Our starting design was an antibody Fv, modelled against a glutaredoxin family protein from Verrucomicrobiota, with its heavy-chain and light-chain loops sharing the interface.

The target sequence was: MKPSRPIFYTKTGCPWCEEARDVLERRGIAYDEKVVTKDPAAFAEMQRISGQTKAPVLDWSGEILADFGAAELEPFLASRV

The starting design was: VH: QVQLQESGPGLVAPSQSLSITCTVSGFSLTDAAVNWVRQPPGKGLEWLGMIEINGITYYNSALKSRLSISKDNSKSQVFLKMNSLHTDDTARYYCARDYVDGLEYWGQGTTVTVSS VL: DIVLTQSPASLSASVGETVTITCRASGNIYEELAWYQQKQGKSPQLLVYYVDNLLDGVPSRFSGSGSGTQYSLKINSLQPDDFGSYYCQHTGTPSTFGGGTKLEIK

Folding the sequences together gives this model.
């Protein structure tokens, strides 16, 4: 079974989310984005998997990175891509 | 049906501690964060703090040294403790559940009077 | 912590008027802003979350707007049920509320 695409949970206007998006795109990583600000179901999902109300959250095939920006995302990706 | 209900002591003496319990039903504390808000008589709303699903807490910076929020998921209860009470702490105390960075569900509140 | 300054602190208006309440933040709050209505003796009720998203059941005559440090709640064609107090909230952490705006019937 091929690994699923990462799911990237974001909030509208979130600067850390924009930083993370830039990193993902610069590295050529395909991802699915869920914008939680207008989607109560997606917000509940983000909260359930991360345990918190803060974006961004990245679900990397079940491995969760939460409450992060580019500085946290770069090392997270370094050993996984 | 989502419900939150606050239960507190009513009257408390200055310098003592306040303990309020928020009992929730219609949702699990493993599914949503809970906030505490108070309102002094005739005044506006003041955010006190919150507890996330994962147990991380955040507090109003001006009150942080006196506040503690905890929960018991199995009892569906969230607890607020405030130490070193002043008469200024007289207020109606609410718990409320997050809804996409807003507080959709509120308890009816419980009044706490700090007086000797 | 972010300080929210609401204005006006109180206002009187007639049924059918359009009113605007403002909320100014002491720093950028990245659209993490909600609006509440509170009737005398009742718990607050969420009207708008994340600047401009109306909670289900809130009349479309309410609208929110803003970005950065400047936010507004507009009520078109005021109805008798709209009188009460209004609060903005920065929903980030730590969270803060504005000082409130009392809207009274003229």
């Amino acid at each position: 079974m091929k690994p699923s695409r990462p799911i990237f949970y974001t909030k509208t206007g979130c600067p850390w989310c924009e930083e993370a998006r830039d990193v993902l795109e610069r590295r050529g990583i395909a991802y699915d984005e869920k914008v939680v600000t207008k989607d109560p179901a997606a917000f509940a999902e983000m909260q359930r998997i991360s345990g918190q109300t803060k974006a961004p959250v990245l679900d990397w095939s079940g491995e969760i990175l939460a409450d992060f920006g580019a500085a946290e995302l770069e090392p997270f990706l370094a050993s996984r891509v | 049906q989502v419900q939150l209900q606050e239960s507190g002591p009513g009257l408390v003496a200055p310098s003592q501690s306040l303990s309020i319990t928020c009992t929730v039903s219609g949702f699990s504390l493993t599914d949503a964060a809970v906030n505490w808000v108070r309102q002094p008589p005739g005044k506006g709303l003041e955010w006190l703090g919150m507890i996330e699903i994962n147990g991380i807490t955040y507090y109003n910076s001006a009150l942080k040294s006196r506040l503690s929020i905890s929960k018991d998921n199995s009892k569906s209860q969230v607890f607020l403790k405030m130490n070193s009470l002043h008469t200024d702490d007289t207020a109606r105390y609410y718990c409320a559940r997050d809804y996409v960075d807003g507080l959709e569900y509120w308890g009816q509140g419980t009044t706490v009077t700090v007086s000797s | 912590d972010i300080v929210l300054t609401q204005s006006p602190a109180s206002l009187s208006a007639s049924v059918g008027e359009t009113v605007t309440i403002t909320c100014r933040a002491s720093g950028n709050i990245y659209e993490e802003l909600a609006w509440y209505q509170q009737k005398q003796g009742k718990s607050p009720q969420l009207l708008v979350y994340y600047v401009d998203n109306l909670l289900d059941g809130v009349p479309s005559r309410f609208s929110g707007s803003g970005s950065g440090t400047q936010y507004s709640l507009k009520i078109n064609s005021l109805q008798p049920d709209d009188f009460g107090s209004y609060y903005c909230q920065h929903t980030g952490t730590p969270s803060t509320f504005g000082g409130g705006t009392k809207l009274e019937i003229k």

Numbering ran sequentially along each chain. The heavy-chain loops sat against the target's helical P40, F43 and Q47 and its loop from G51 to K54, while the light-chain loops reached K11, P15, T37, K38 and K54. All the structures and binding outcomes here came from computation, and none was measured. Each design was compared with the parent, the best one up to that point.

We began with A to Y at heavy-chain position 33, where alanine's backbone hydrogen-bonded to the target's Q47. Predicted association was strongly disfavored relative to the parent. No reliable pose emerged, perhaps because such a close backbone approach left no room for a ring.

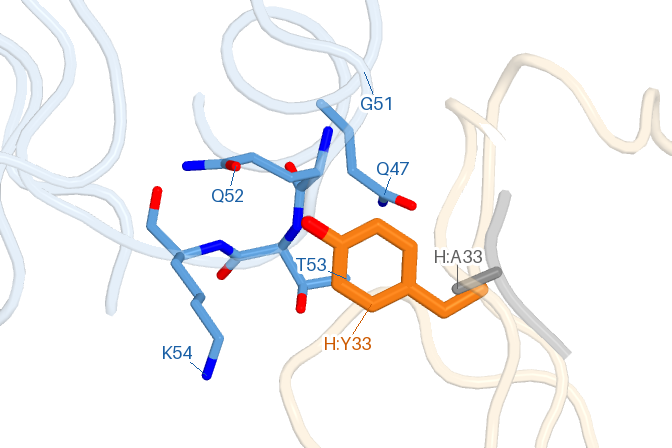
Heavy-chain A to Y at 33, overlaid on the parent's pose near target Q47 and G51 to K54, with old side chain gray, new orange and target blue. Only one of the repeated predictions is pictured each time, with dashes for its possible hydrogen bonds; some don't hold up in repeat predictions, and the text doesn't count them.

Next came E to F at light-chain position 31, where glutamate only grazed the target's T12. This swap made predicted binding stronger, and the design became the parent. Phenylalanine rested on the target's G13, whose lack of a side chain probably offered exposed backbone for a flat ring to cover.

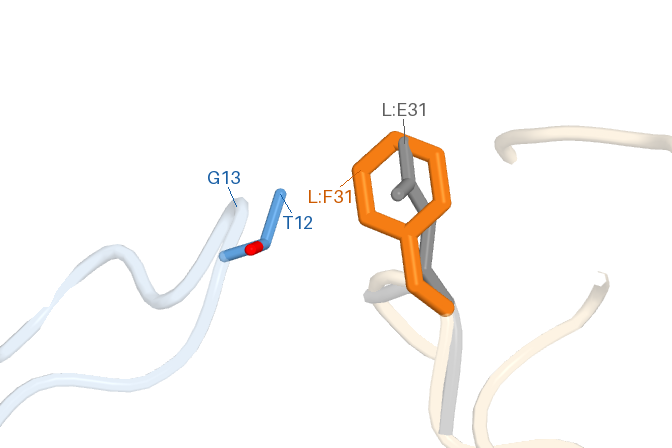
Light-chain E to F at 31, with target T12 and G13.

Then we had Y to F at light-chain position 30, where tyrosine lay against the target's P15. The computed call was much worse. Phenylalanine kept P15 and added G13, and light-chain D52 gained a salt bridge to target K38, but heavy-chain A33 lost its bond to Q47. Those contacts did not explain why removing a hydroxyl cost so much.

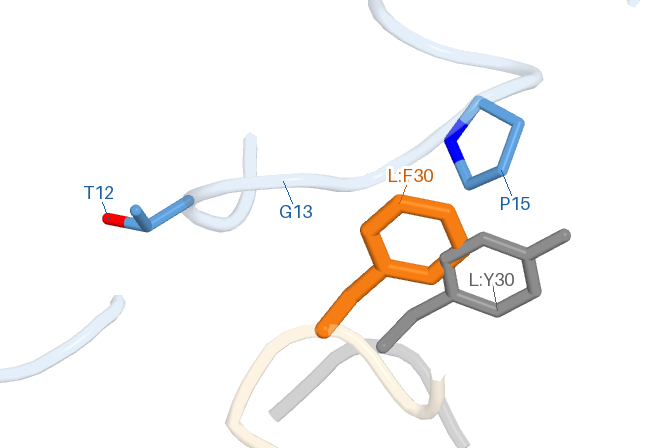
Light-chain Y to F at 30, with target T12, G13 and P15.

The following design swapped Y to S at heavy-chain position 58, where the ring leaned on the target's K54. Its predicted affinity seemed about the same, and the parent stayed. Serine made no lasting contact, suggesting the ring had contributed little.

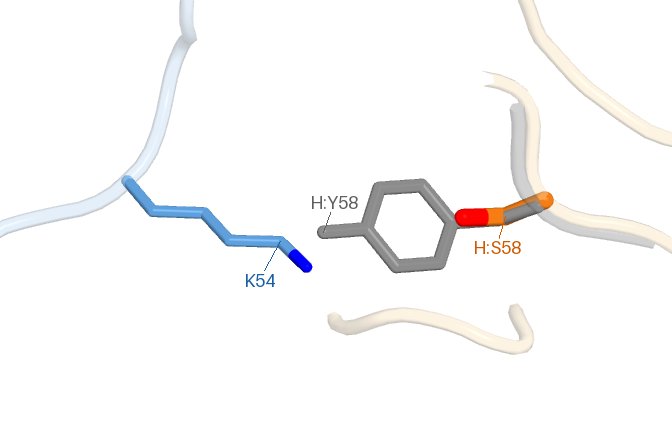
Heavy-chain Y to S at 58, with target K54.

One design combined Y to D at heavy-chain position 58, Y to L at heavy-chain position 99 and F to G at light-chain position 31. The old residues touched the target's K54, P40 and G13, respectively. With these installed, we expected an inferior binder. Aspartate and glycine held no contact, and leucine merely brushed target F43 and Q47. Lost aromatic packing was a plausible cause, though no single swap could be blamed.

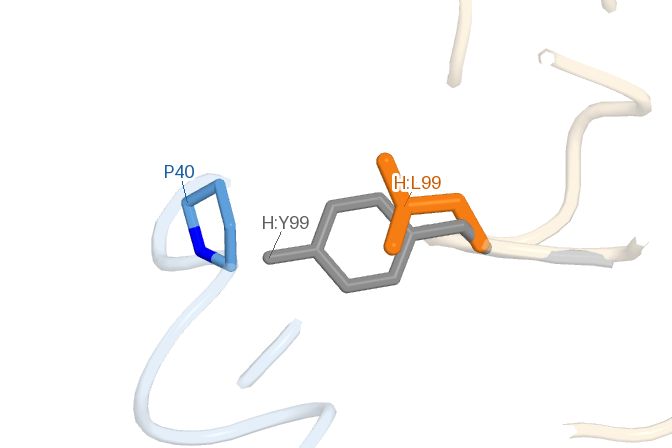
Heavy-chain Y to L at 99, with target P40.

We turned to D to I at heavy-chain position 101, where aspartate formed a salt bridge with the target's K11 and touched F43. The short version was likely worse binding. Isoleucine found no stable partner, and the pose shifted. New contacts arose with target G13, A44 and Q47, but heavy-chain A33, N54 and Y99 lost interactions with Q47, G51 and P40. Apparently, a branched hydrocarbon could not make up for the lost charge pair.

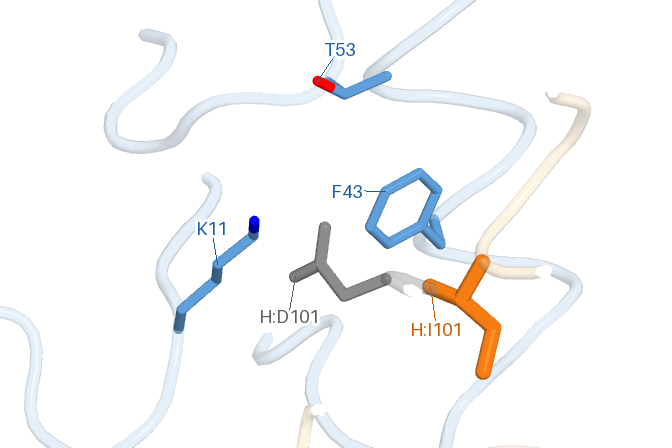
Heavy-chain D to I at 101, with target K11, F43 and T53.

Back at light-chain position 30, Y to P replaced the ring on the target's P15. Modelled association was heavily disfavored. The complex had no dependable pose; proline may have both removed packing and constrained the loop.

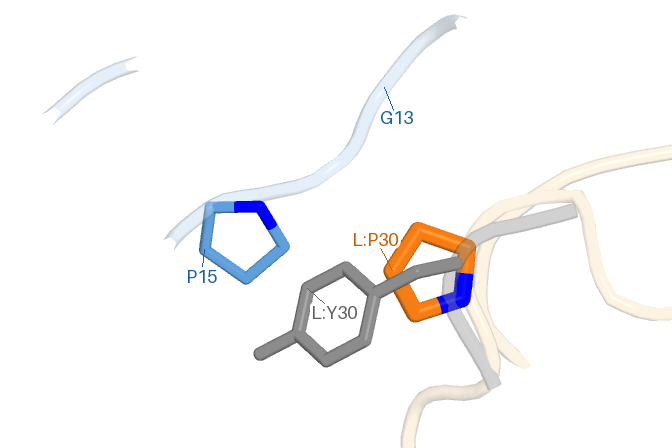
Light-chain Y to P at 30, overlaid on the parent's pose beside target G13 and P15.

Y to V at light-chain position 30 replaced that same ring on P15. It made predicted binding far weaker. Again the pose was uncertain, suggesting that hydrophobic character alone could not stand in for tyrosine.

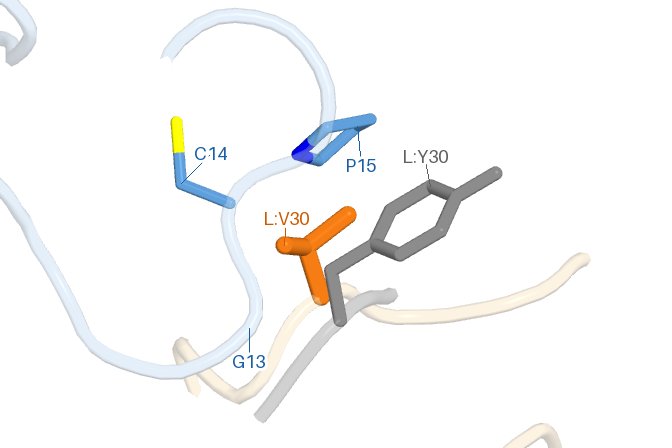
Light-chain Y to V at 30, overlaid on the parent's pose beside target G13, C14 and P15.

Another design joined A to P at heavy-chain position 32, V to S at heavy-chain position 100 and Y to K at light-chain position 30. The old residues skimmed the target's Q47, rested on P40 and covered P15, respectively. The computed call was far worse, with no trustworthy pose. Losing that tyrosine might have sufficed, so we learned little about the other swaps.

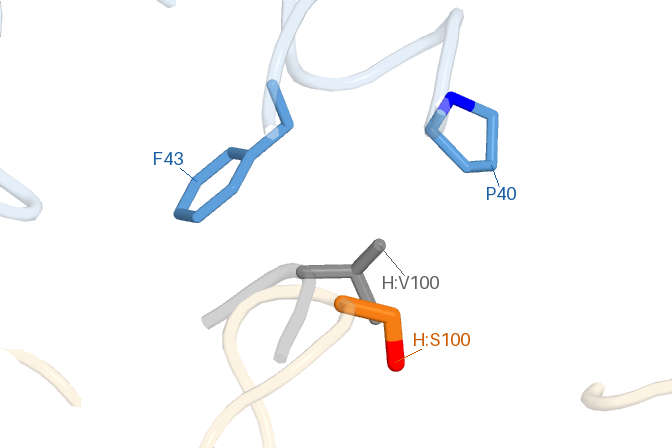
Heavy-chain V to S at 100, overlaid on the parent's pose beside target P40 and F43.

We then took D to E at heavy-chain position 31, A to F at heavy-chain position 33 and Y to F at light-chain position 30. Aspartate had grazed the target's Q47, alanine had bonded to it, and tyrosine had covered P15. Predicted affinity appeared much lower, and no convincing pose formed. Both phenylalanines echoed earlier setbacks, leaving the glutamate's effect unknown.

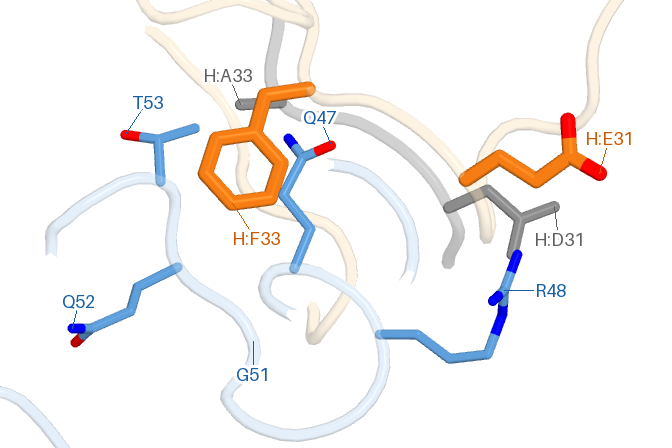
Heavy-chain A to F at 33 and D to E at 31, with target Q47, R48 and G51 to T53.

Next was D to Y at heavy-chain position 101, replacing the aspartate that met the target's K11 and F43. With this installed, we expected a superior binder, and it became the parent. Tyrosine nestled against target K11, T37, F43 and T53 and hydrogen-bonded to the T53 backbone. Light-chain E32 took over the salt bridge to K11, while heavy-chain I53 lost its backbone bond to target G51. A long ring with a polar tip probably filled this site in a way isoleucine could not.

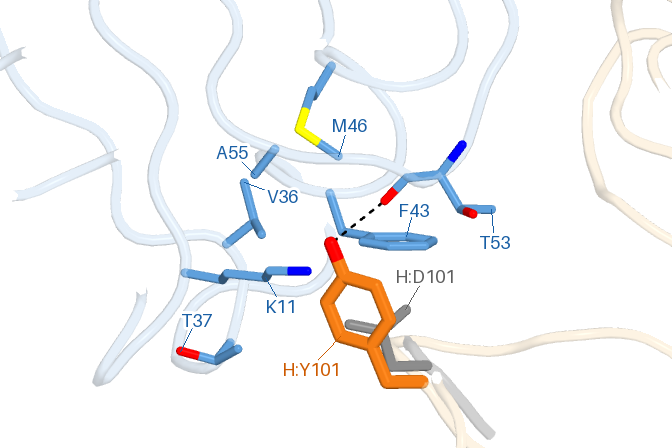
Heavy-chain D to Y at 101, with target K11, V36, T37, F43, M46, T53 and A55.

Heavy-chain swaps then came together: T to A at position 57, Y to D at position 58 and G to A at position 102. Only the tyrosine had a steady partner, the target's K54. In short, better binding was predicted, and this became the parent. Aspartate formed a salt bridge with K54, and neither alanine engaged the target. Heavy-chain V100 lost target T37, and light-chain T93 lost its bond to K54. The charge pair may have helped, but it was never isolated, and the same aspartate had made no contact in the earlier combination.

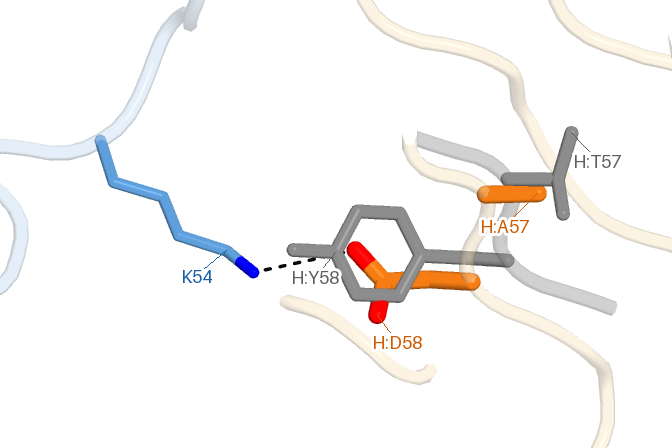
Heavy-chain Y to D at 58 and T to A at 57, with target K54.

I to A at heavy-chain position 56 trimmed a residue with no persistent target contact. Predicted association was on par with the parent, which we kept. Alanine also stayed clear, consistent with a position outside the interface.

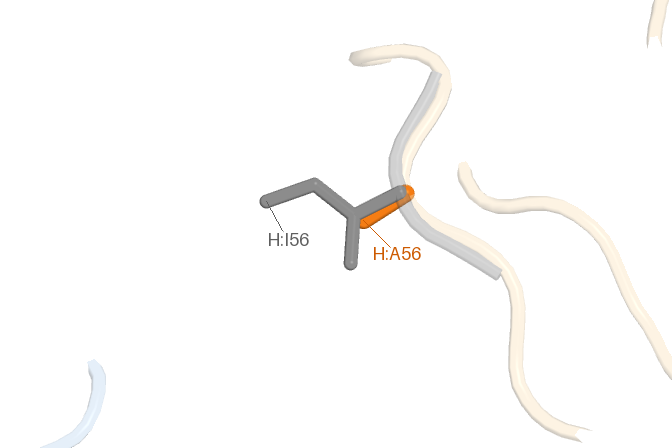
Heavy-chain I to A at 56, with no target residue near enough to draw.

Y to P at heavy-chain position 101 removed the ring that touched the target's K11, V36, T37, F43 and T53 and bonded to the T53 backbone. It made modelled binding much weaker. Proline reached only F43. Nearby contacts reshuffled, with heavy-chain Y99 moving from target P40 to A44 and heavy-chain V100 losing F43. Presumably proline left the site underfilled and altered the loop.

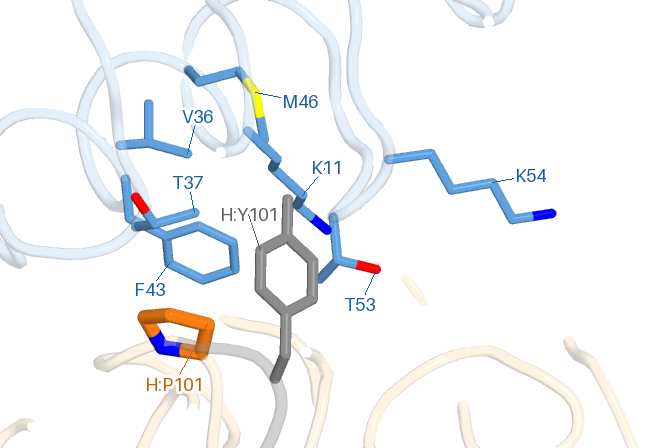
Heavy-chain Y to P at 101, with target K11, V36, T37, F43, M46, T53 and K54.

D to S at heavy-chain position 98 changed a residue that lightly brushed the target's F43 and T53. The computed call was worse. Serine held no contact, but so small a loss hardly explained the result; aspartate may have supported the loop's shape.

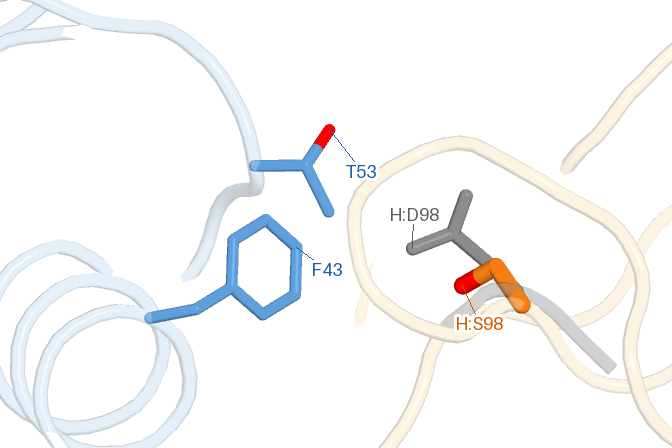
Heavy-chain D to S at 98, with target F43 and T53.

A to R at heavy-chain position 33 revisited the residue whose backbone bonded to the target's Q47. Predicted affinity looked far lower. No credible pose was found, as with the aromatic swaps there, again pointing to limited space.

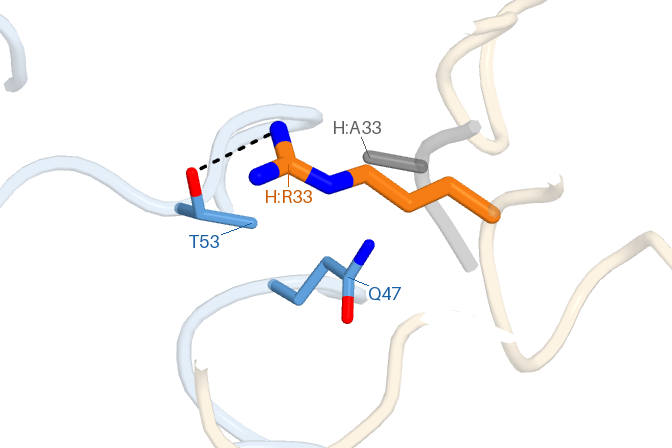
Heavy-chain A to R at 33, overlaid on the parent's pose beside target Q47 and T53.

The best design overall thus carried light-chain F31 and heavy-chain A57, D58, Y101 and A102. It was predicted to bind far better than the start, with a confidently modelled interface.

Its sequence was: VH: QVQLQESGPGLVAPSQSLSITCTVSGFSLTDAAVNWVRQPPGKGLEWLGMIEINGIADYNSALKSRLSISKDNSKSQVFLKMNSLHTDDTARYYCARDYVYALEYWGQGTTVTVSS VL: DIVLTQSPASLSASVGETVTITCRASGNIYFELAWYQQKQGKSPQLLVYYVDNLLDGVPSRFSGSGSGTQYSLKINSLQPDDFGSYYCQHTGTPSTFGGGTKLEIK

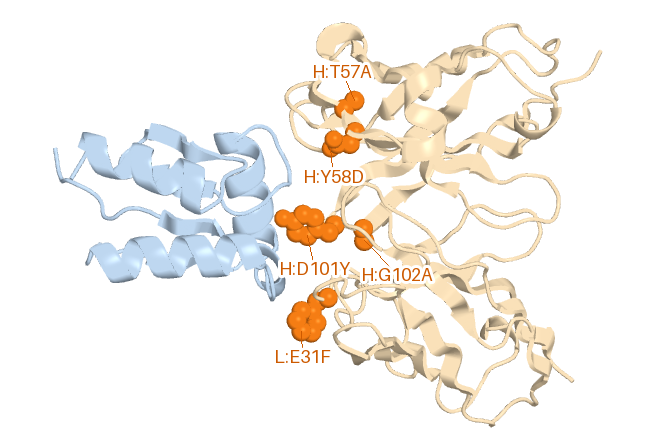
The final complex, with target pale blue, binder pale orange and side chains changed from the start as orange spheres.

So what did this target want? The predictions favored tyrosine at heavy-chain 101, packing between the target's K11 and F43 and bonding to its T53 backbone. They favored phenylalanine at light-chain 31 over target G13, and specifically tyrosine at light-chain 30 over P15. Heavy-chain 33 did best as a small alanine beside target Q47, and heavy-chain 98 as aspartate.

The favored design also set acids against the target's lysines, light-chain E32 at K11 and heavy-chain D58 at K54, though neither was tested alone. It retained heavy-chain Y99 and V100 on the target's P40 and F43 patch, heavy-chain E52 to N54 along its G51 to T53 loop, and light-chain Y50 by T12 and T37. The predictions argued against bulk at heavy-chain 33, isoleucine or proline at heavy-chain 101, and every replacement tried for light-chain Y30, even phenylalanine.